The target is a nucleotidyltransferase domain-containing protein from a Thermoprotei archaeon.

Target sequence: MRVREGVLDKLKAFPWREWGVEYALLFGSAVKGVVYRDVDIAVKFKRYSFEGYAELLAALASHLRVREDHIDLVPLNREDLPAVLVLEIYTKGVLVYCEDKEAFLDEAFRRINLSYDFLIDSRKLGLVEEAVRAVKRKWGL

Starting binder: GVLEAIKAFDKDFDNLEEFSAEGLKELAASLKEVEKAMIKEFGVKVDLGFYEKVLALLEEGSSNEHHYRIHKKIEKRMLRLRREFRRLQ

The predicted pose of the binder on its target:
């Protein structure tokens, strides 16, 4: 499946609010490659459950006209995601939906800082501030 | 039945606090009960070897990233079973 063209516009048009989503980001291979098999999407639910996650995945697959197993949906509600994955999502992802930009930035700042703490990086404060500023510049916040 | 097994799996999935080896084994065991229920109720061809695959994968490593990948495999397997269940109703 080629996911580069049109995927971003389709995801921005998806009715995220009706599926109980606070914010969503496109990340990973769909941002770069010509020949990628998966669409990587990260979402923060207002109330997380596997049932709601499965229903959203089915809805996204229908909306994008792809098979469900070609979508990798990552629930950001989980606090035990690998630090590298969390950093990729929040610092290199493309925000496709957001109910409250200030709440998103507060959560992004928290998650980025915690991920750097886990990695035990002596430059973590400067990197976190730089990452948050980059996100703000990217989205005009 | 299958619906009851799905609900049990969903509860175990939602209650998994970390990607520990023990938690992943228990979640895979819960998924196996969904597989068995699908075979019993609908006569579908479901490979019951997935649980043993999870055990083998857990022997290969113990990093958080490795366990996250195992969790993703369990998740994808269950999503496939849920789609098949919806189709058969």
């Amino acid at each position: 499946m080629r996911v580069r063209e049109g995927v971003l516009d389709k995801l921005k048009a998806f009715p995220w609010r009706e599926w109980g989503v606070e914010y969503a980001l496109l990340f990973g291979s769909a941002v770069k490659g010509v020949v990628y098999r998966d669409v990587d999407i990260a979402v923060k639910f207002k109330r997380y459950s596997f049932e709601g996650y499965a229903e959203l995945l089915a809805a996204l697959a229908s909306h994008l006209r792809v098979r469900e197993d070609h979508i990798d949906l990552v629930p950001l509600n989980r606090e035990d995601l690998p630090a590298v994955l969390v950093l990729e999502i929040y610092t290199k992802g493309v925000l496709v939906y957001c109910e409250d930009k200030e709440a998103f930035l507060d959560e992004a700042f928290r998650r980025i800082n915690l991920s750097y703490d886990f990695l035990i990086d002596s430059r973590k404060l400067g990197l976190v501030e730089e990452a948050v500023r980059a996100v703000k510049r990217k989205w005009g916040l | 039945g299958v619906l009851e097994a799905i609900k049990a799996f969903d509860k175990d999935f939602d209650n998994l606090e970390e990607f520990s080896a023990e938690g992943l084994k228990e979640l895979a065991a819960s998924l196996k009960e969904v597989e068995k229920a699908m075979i019993k109720e609908f006569g579908v061809k479901v490979d019951l070897g997935f649980y043993e695959k999870v055990l083998a994968l857990l022997e290969e490593g113990s990093s958080n990233e490795h366990h996250y990948r195992i969790h993703k495999k369990i998740e994808k397997r269950m999503l496939r079973l849920r789609r098949e269940f919806r189709r058969l109703q």

Every structure and outcome here is computed, and none has been measured.

The first candidate mutates the binder with K76->R and R82->Y. K76 has no lasting contact with the target, while R82 rests against the target's A54. The pair is predicted to bind far more weakly, and no reliable pose emerges. A rigid aromatic ring may fit poorly where a flexible arginine lay, though either mutation could be responsible.

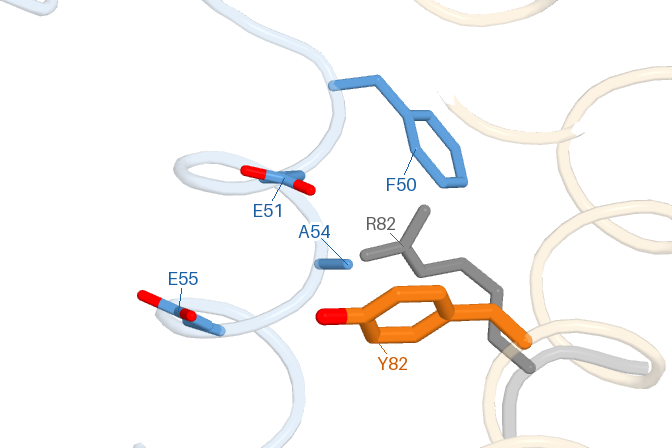
R82->Y near the target's F50, E51, A54 and E55, with the old side chain gray, the new one orange and target residues blue. Throughout, dashed lines are the polar contacts of just the one model drawn; some don't hold up in repeat predictions, and the text doesn't count them.

Next come F9->D, D10->Y, F19->W and R82->K. On the target, F9 lies against F50, D10 grazes F50 and E51, F19 meets R78 and D80, and R82 touches A54. This candidate ranks far lower and cannot be placed with confidence. One plausible cost is putting a charged aspartate against the target's greasy F50 ring.

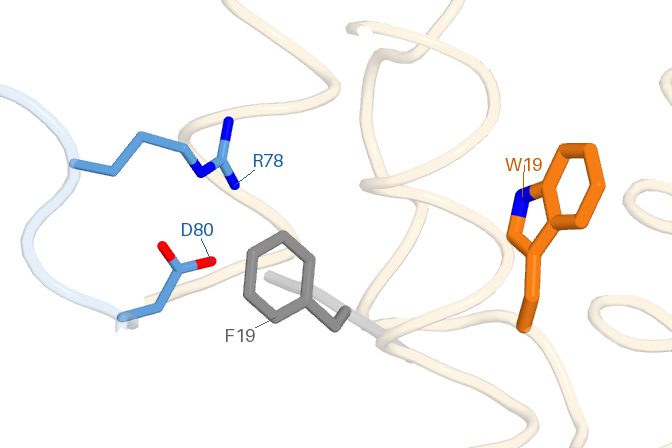
F19->W overlaid on the earlier pose, beside the target's R78 and D80.

Another candidate pairs K76->R, away from any steady contact, with L79->V, whose leucine nestles among the target's F50, A54 and L57. The calculation strongly disfavors it. With no dependable pose to inspect, the cause stays open, although both losing pairs so far include K76->R.

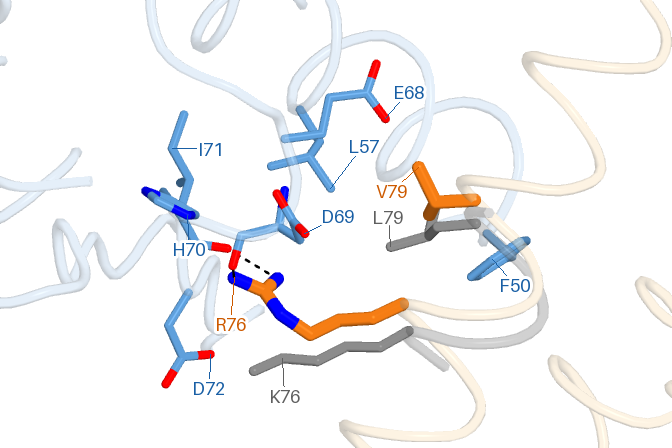
L79->V and K76->R with the target's F50, L57 and E68 through D72.

L16->G and L79->G remove two side chains. L16 hydrogen-bonds through its backbone to the target's R78, and L79 covers the target's F50, A54 and L57. Predicted binding is much weaker, with no convincing pose. Glycine probably leaves that hydrophobic patch bare and may loosen the binder's loop at position 16.

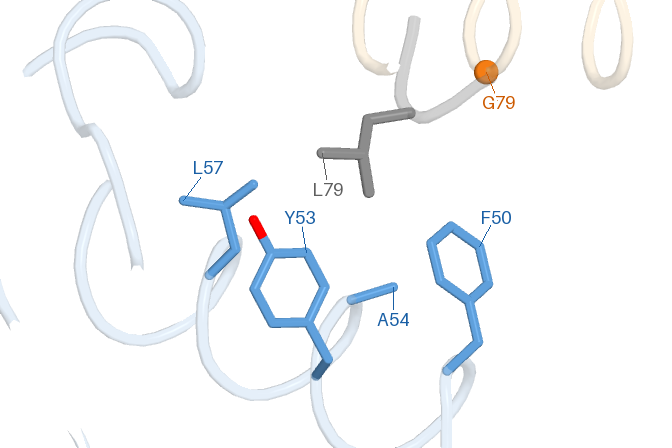
L79->G facing the target's F50, Y53, A54 and L57.

The next set is F13->Y, K53->E, M78->L and L88->N. F13 and M78 both touch the target's F50, while K53 and L88 have no regular partners. It ranks lower than the start. Yet Y13 keeps its F50 contact and adds packing and a hydrogen bond with the target's Y48, and L78 still reaches F50. The other two stay clear of the target, so the contacts don't explain the drop.

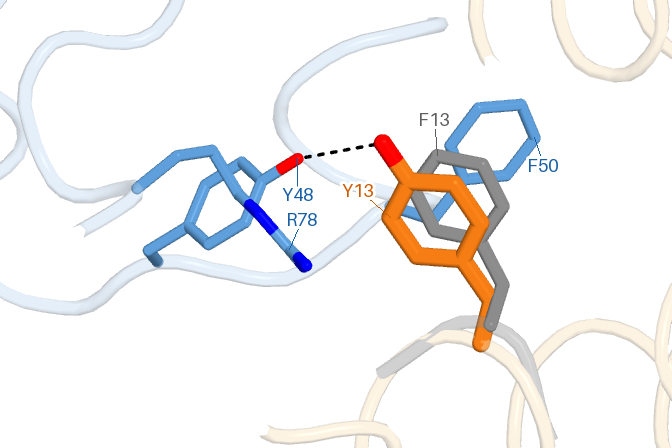
F13->Y by the target's Y48, F50 and R78, with the old binder overlaid on the new pose.

K72->R and E75->P alter a polar cluster. K72 forms a salt bridge with the target's D72 and hydrogen-bonds to its Y53 and L73 backbone. E75 hydrogen-bonds to Y53 too, and leans on it and F50. The mutations are predicted to destabilize the complex severely, leaving the pose uncertain. Proline cannot make glutamate's side-chain hydrogen bond and likely disrupts the binder's fourth helix.

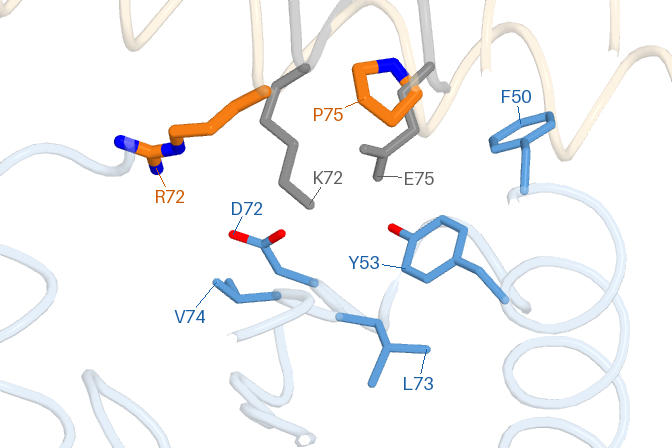
K72->R and E75->P overlaid on the earlier pose, near the target's Y53, D72 and L73.

F19->Y, E65->R, E75->Q and R82->K arrive together. F19 contacts the target's R78 and D80, E65 its P82, E75 its F50 and Y53, and R82 its A54. The result ranks far lower, without a trustworthy pose. Three swaps are conservative, but the set removes two negative charges and adds a positive one, which may matter.

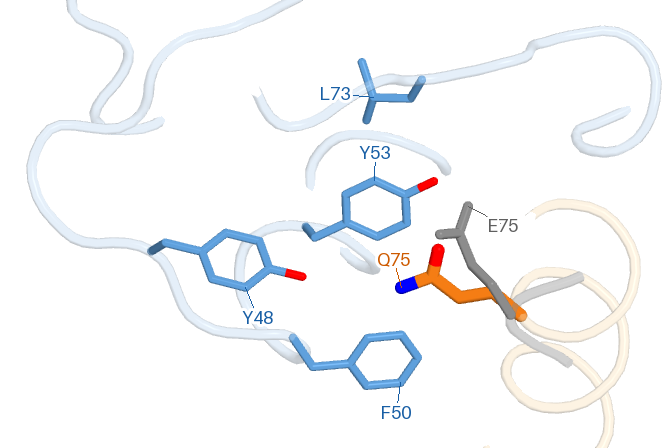
E75->Q among the target's Y48, F50, Y53 and L73.

The following candidate carries L16->F, F19->I, R82->Q and R83->E. The loop residues L16 and F19 engage the target's R78, and F19 also its D80. R82 touches the target's A54, and R83 forms a salt bridge with its E68. Much weaker binding is predicted, and the placement is unreliable. Reversing the charge at 83 plausibly turns attraction to E68 into repulsion.

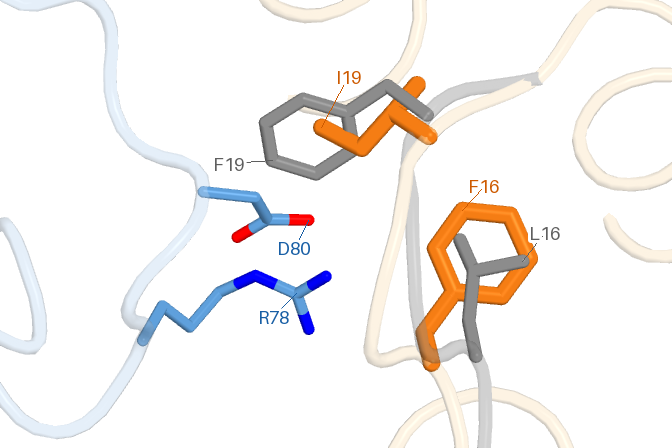
F19->I and L16->F overlaid on the earlier pose, next to the target's R78 and D80.

Now consider L16->Y, E65->I, M78->V and R86->K, at residues that meet the target's R78, P82, F50 and E68, respectively. This combination is heavily disfavored by the calculation and yields no credible pose. Lysine could in principle preserve R86's salt bridge, and nothing singles out a culprit.

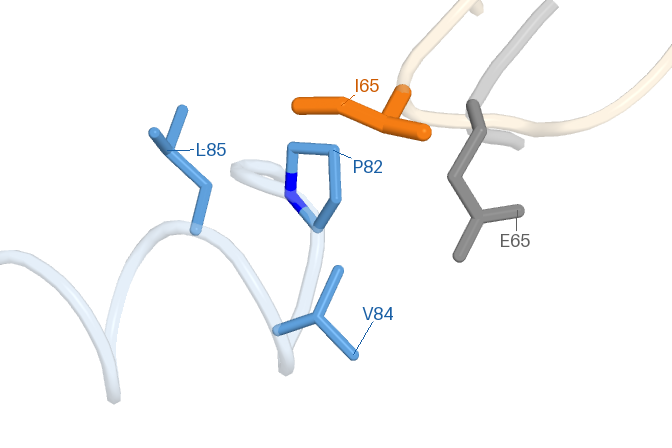
E65->I near the target's P82, V84 and L85.

E65->N, L79->V, R83->E and R86->F follow. E65 touches the target's P82, L79 sits on its F50, A54 and L57, and both arginines pair with its E68. The candidate falls far below the start, again with no settled pose. Losing both positive partners of E68 while adding an acid nearby is a likely contributor.

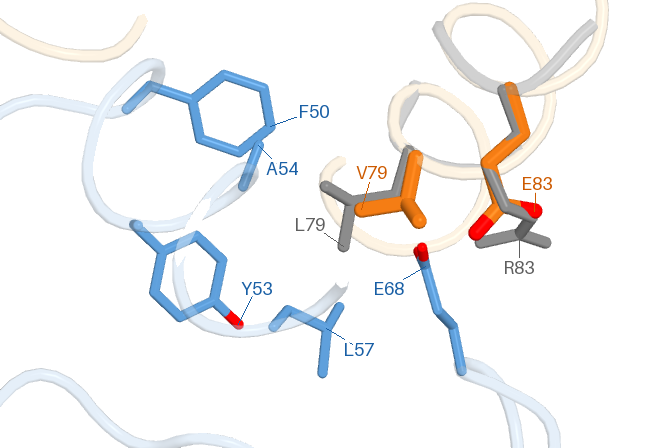
L79->V and R83->E overlaid on the earlier pose, with the target's F50, L57 and E68.

Then come F13->Y, N64->H, M78->G and L79->V. F13, M78 and L79 surround the target's F50, with L79 also on A54 and L57, while N64 only brushes the target's D80, L81 and P82. This candidate is predicted to bind far more tightly and becomes the running best, with all four mutations carried forward.

Y13 again hydrogen-bonds to the target's Y48. H64 bonds to the target's D80 backbone and rests on P82. G78 hardly reaches F50, and V79 now touches F50, Y53 and L57. Elsewhere, the binder's D10 settles against F50, its E18 gains a backbone hydrogen bond to D80 despite their like charges, and its R86 releases E68. Smaller residues at 78 and 79 may let the helix seat differently. F13->Y and L79->V both appeared in losing candidates, so the credit belongs to the combination.

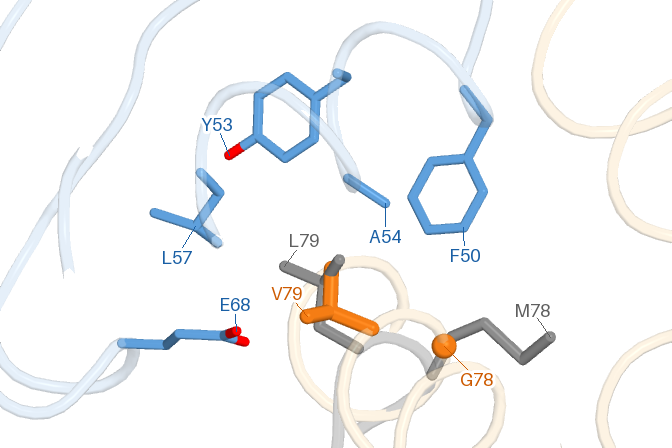
L79->V and M78->G with the target's F50, Y53, A54 and L57.

On this new base, D10->H changes a residue touching the target's F50, and E75->A changes one hydrogen-bonded to its Y53. The pair ranks far lower. H10 still contacts F50, but A75 loses Y53, and the binder's K72 loses its bond to the target's L73 backbone. Despite small gains elsewhere, weakening this polar cluster is the likelier explanation.

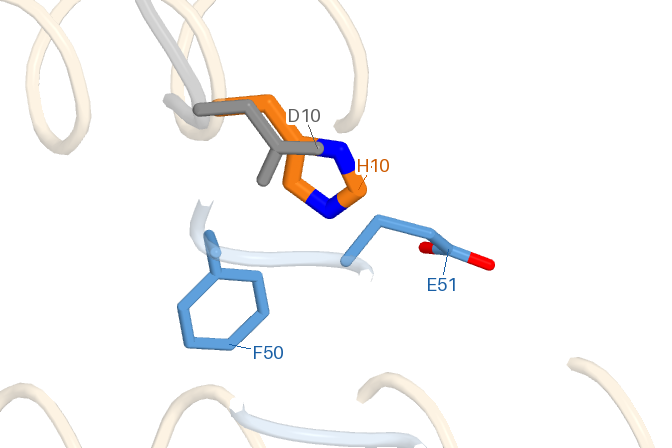
D10->H beside the target's F50 and E51.

D12->V and K40->A involve two residues with no persistent target contact. Predicted binding is essentially unchanged, and the running best stays. Neither replacement engages the target, which probably explains the indifference.

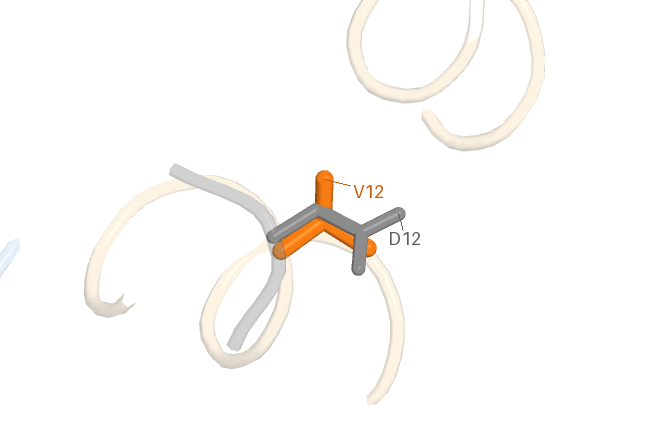
D12->V, with no target residue close enough to draw.

Another pairing takes D12->V, off the interface, with D10->M, where the aspartate lies on the target's F50. The calculation favors it, and both mutations join the running best. M10 keeps the F50 contact, and nonpolar methionine should suit an aromatic ring better than aspartate does. Since D12->V made no evident difference alongside K40->A, M10 is the likelier source, though it is never tried alone. The binder's R80 also gains a salt bridge to the target's D69, while its E18 loses both the hydrogen bond and the like-charge encounter with the target's D80.

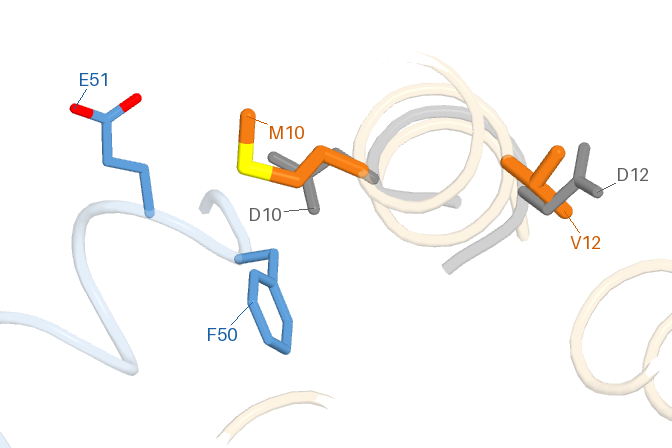
D10->M and D12->V, with the target's F50 and E51.

Next are E65->L and K72->L. E65 now just skims the target's P82, while K72 holds the target's D72 by a salt bridge and its L73 backbone by a hydrogen bond. Together they are predicted to destabilize the complex. L65 gains contact with the target's P82 and V84, but L72 makes only glancing contacts, and the binder's D14 lets go of the target's S49 and F50. The added hydrophobic packing apparently cannot make up for the lost polar bonds.

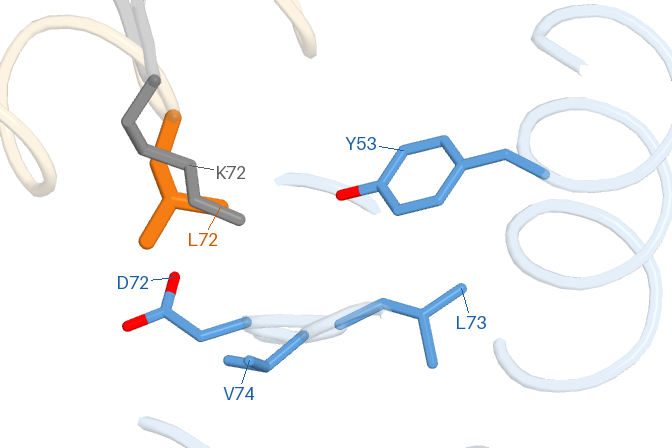
K72->L near the target's Y53, D72, L73 and V74.

H71->E, K72->R, E75->D and R83->M form another set. H71 grazes the target's R78, K72 bonds to its D72 and L73, E75 to its Y53, and R83 to its E68. The ranking drops sharply, and no clear pose remains. Positions 72 and 75 keep their charges but change reach, which may spoil their bonds, and methionine cannot form a salt bridge.

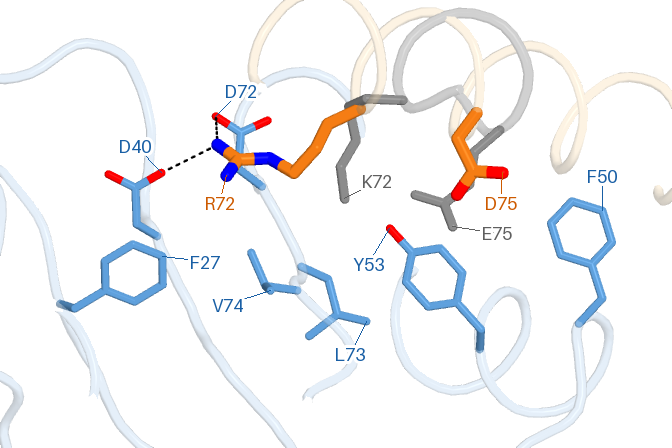
K72->R and E75->D among the target's F50, Y53, D72 and L73.

A further candidate combines D14->P, E75->F, V79->G and R82->D. On the target, D14 touches S49 and bonds to the F50 backbone, E75 bonds to Y53, and V79 covers F50, Y53 and L57. R82 lies on F50 and A54 and pairs with E55. The set is predicted to bind much more weakly, with no dependable pose. It probably sacrifices hydrogen bonds and hydrophobic packing at once, while pointing an acid at E55.

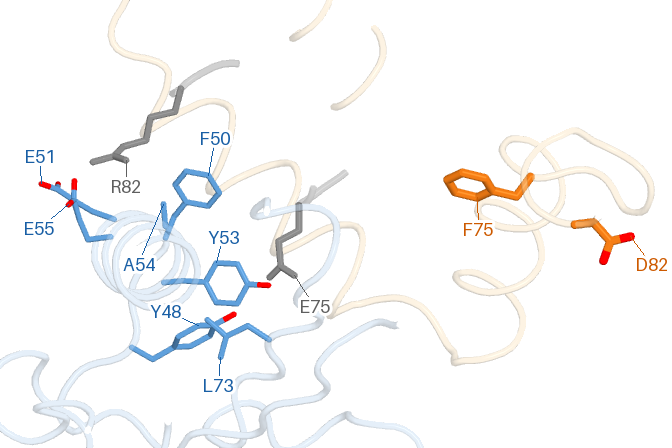
E75->F and R82->D overlaid on the earlier pose, near the target's F50, Y53 and E55.

The overall best carries D10->M, D12->V, F13->Y, N64->H, M78->G and L79->V. It ranks far above the start and has a confidently predicted interface.

Final binder: GVLEAIKAFMKVYDNLEEFSAEGLKELAASLKEVEKAMIKEFGVKVDLGFYEKVLALLEEGSSHEHHYRIHKKIEKRGVRLRREFRRLQ

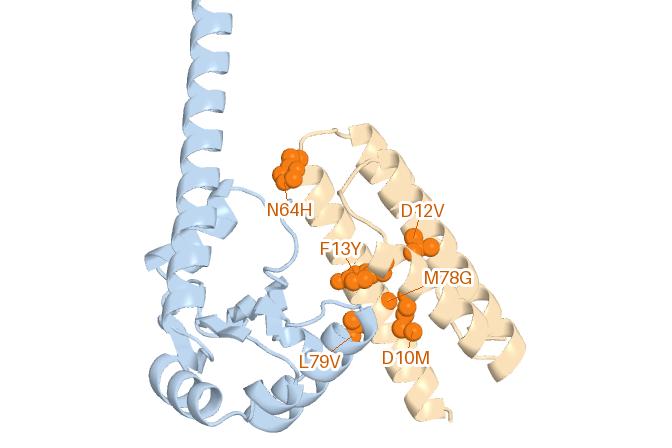
The final complex, with the target pale blue, the binder pale orange and side chains that differ from the start as orange spheres.

Although mutations were only tried in groups, the predictions favor a consistent pattern. The target's F50 wants nonpolar neighbors, supplied by the binder's F9, M10, Y13 and V79, with Y13 also hydrogen-bonding to the target's Y48. Valine at 79 is favored in the set that includes glycine at 78. The target's loop from R78 to P82 takes ring packing from the binder's F19, H64 and Y68, and hydrogen bonds from H64 and the backbones of L16 and F19.

Around this core, the calculation favors keeping the binder's D14 for the target's F50 backbone, K72 for its D72 and L73, and E75 for its Y53. Every candidate that changes one of these ranks lower. The target's acidic E55, E68 and D69 are met by the binder's arginines at 80, 82, 83 and 86. The predictions argue against acids at 82 or 83, a charge at 9, glycine at 79, and proline in the contacting helices.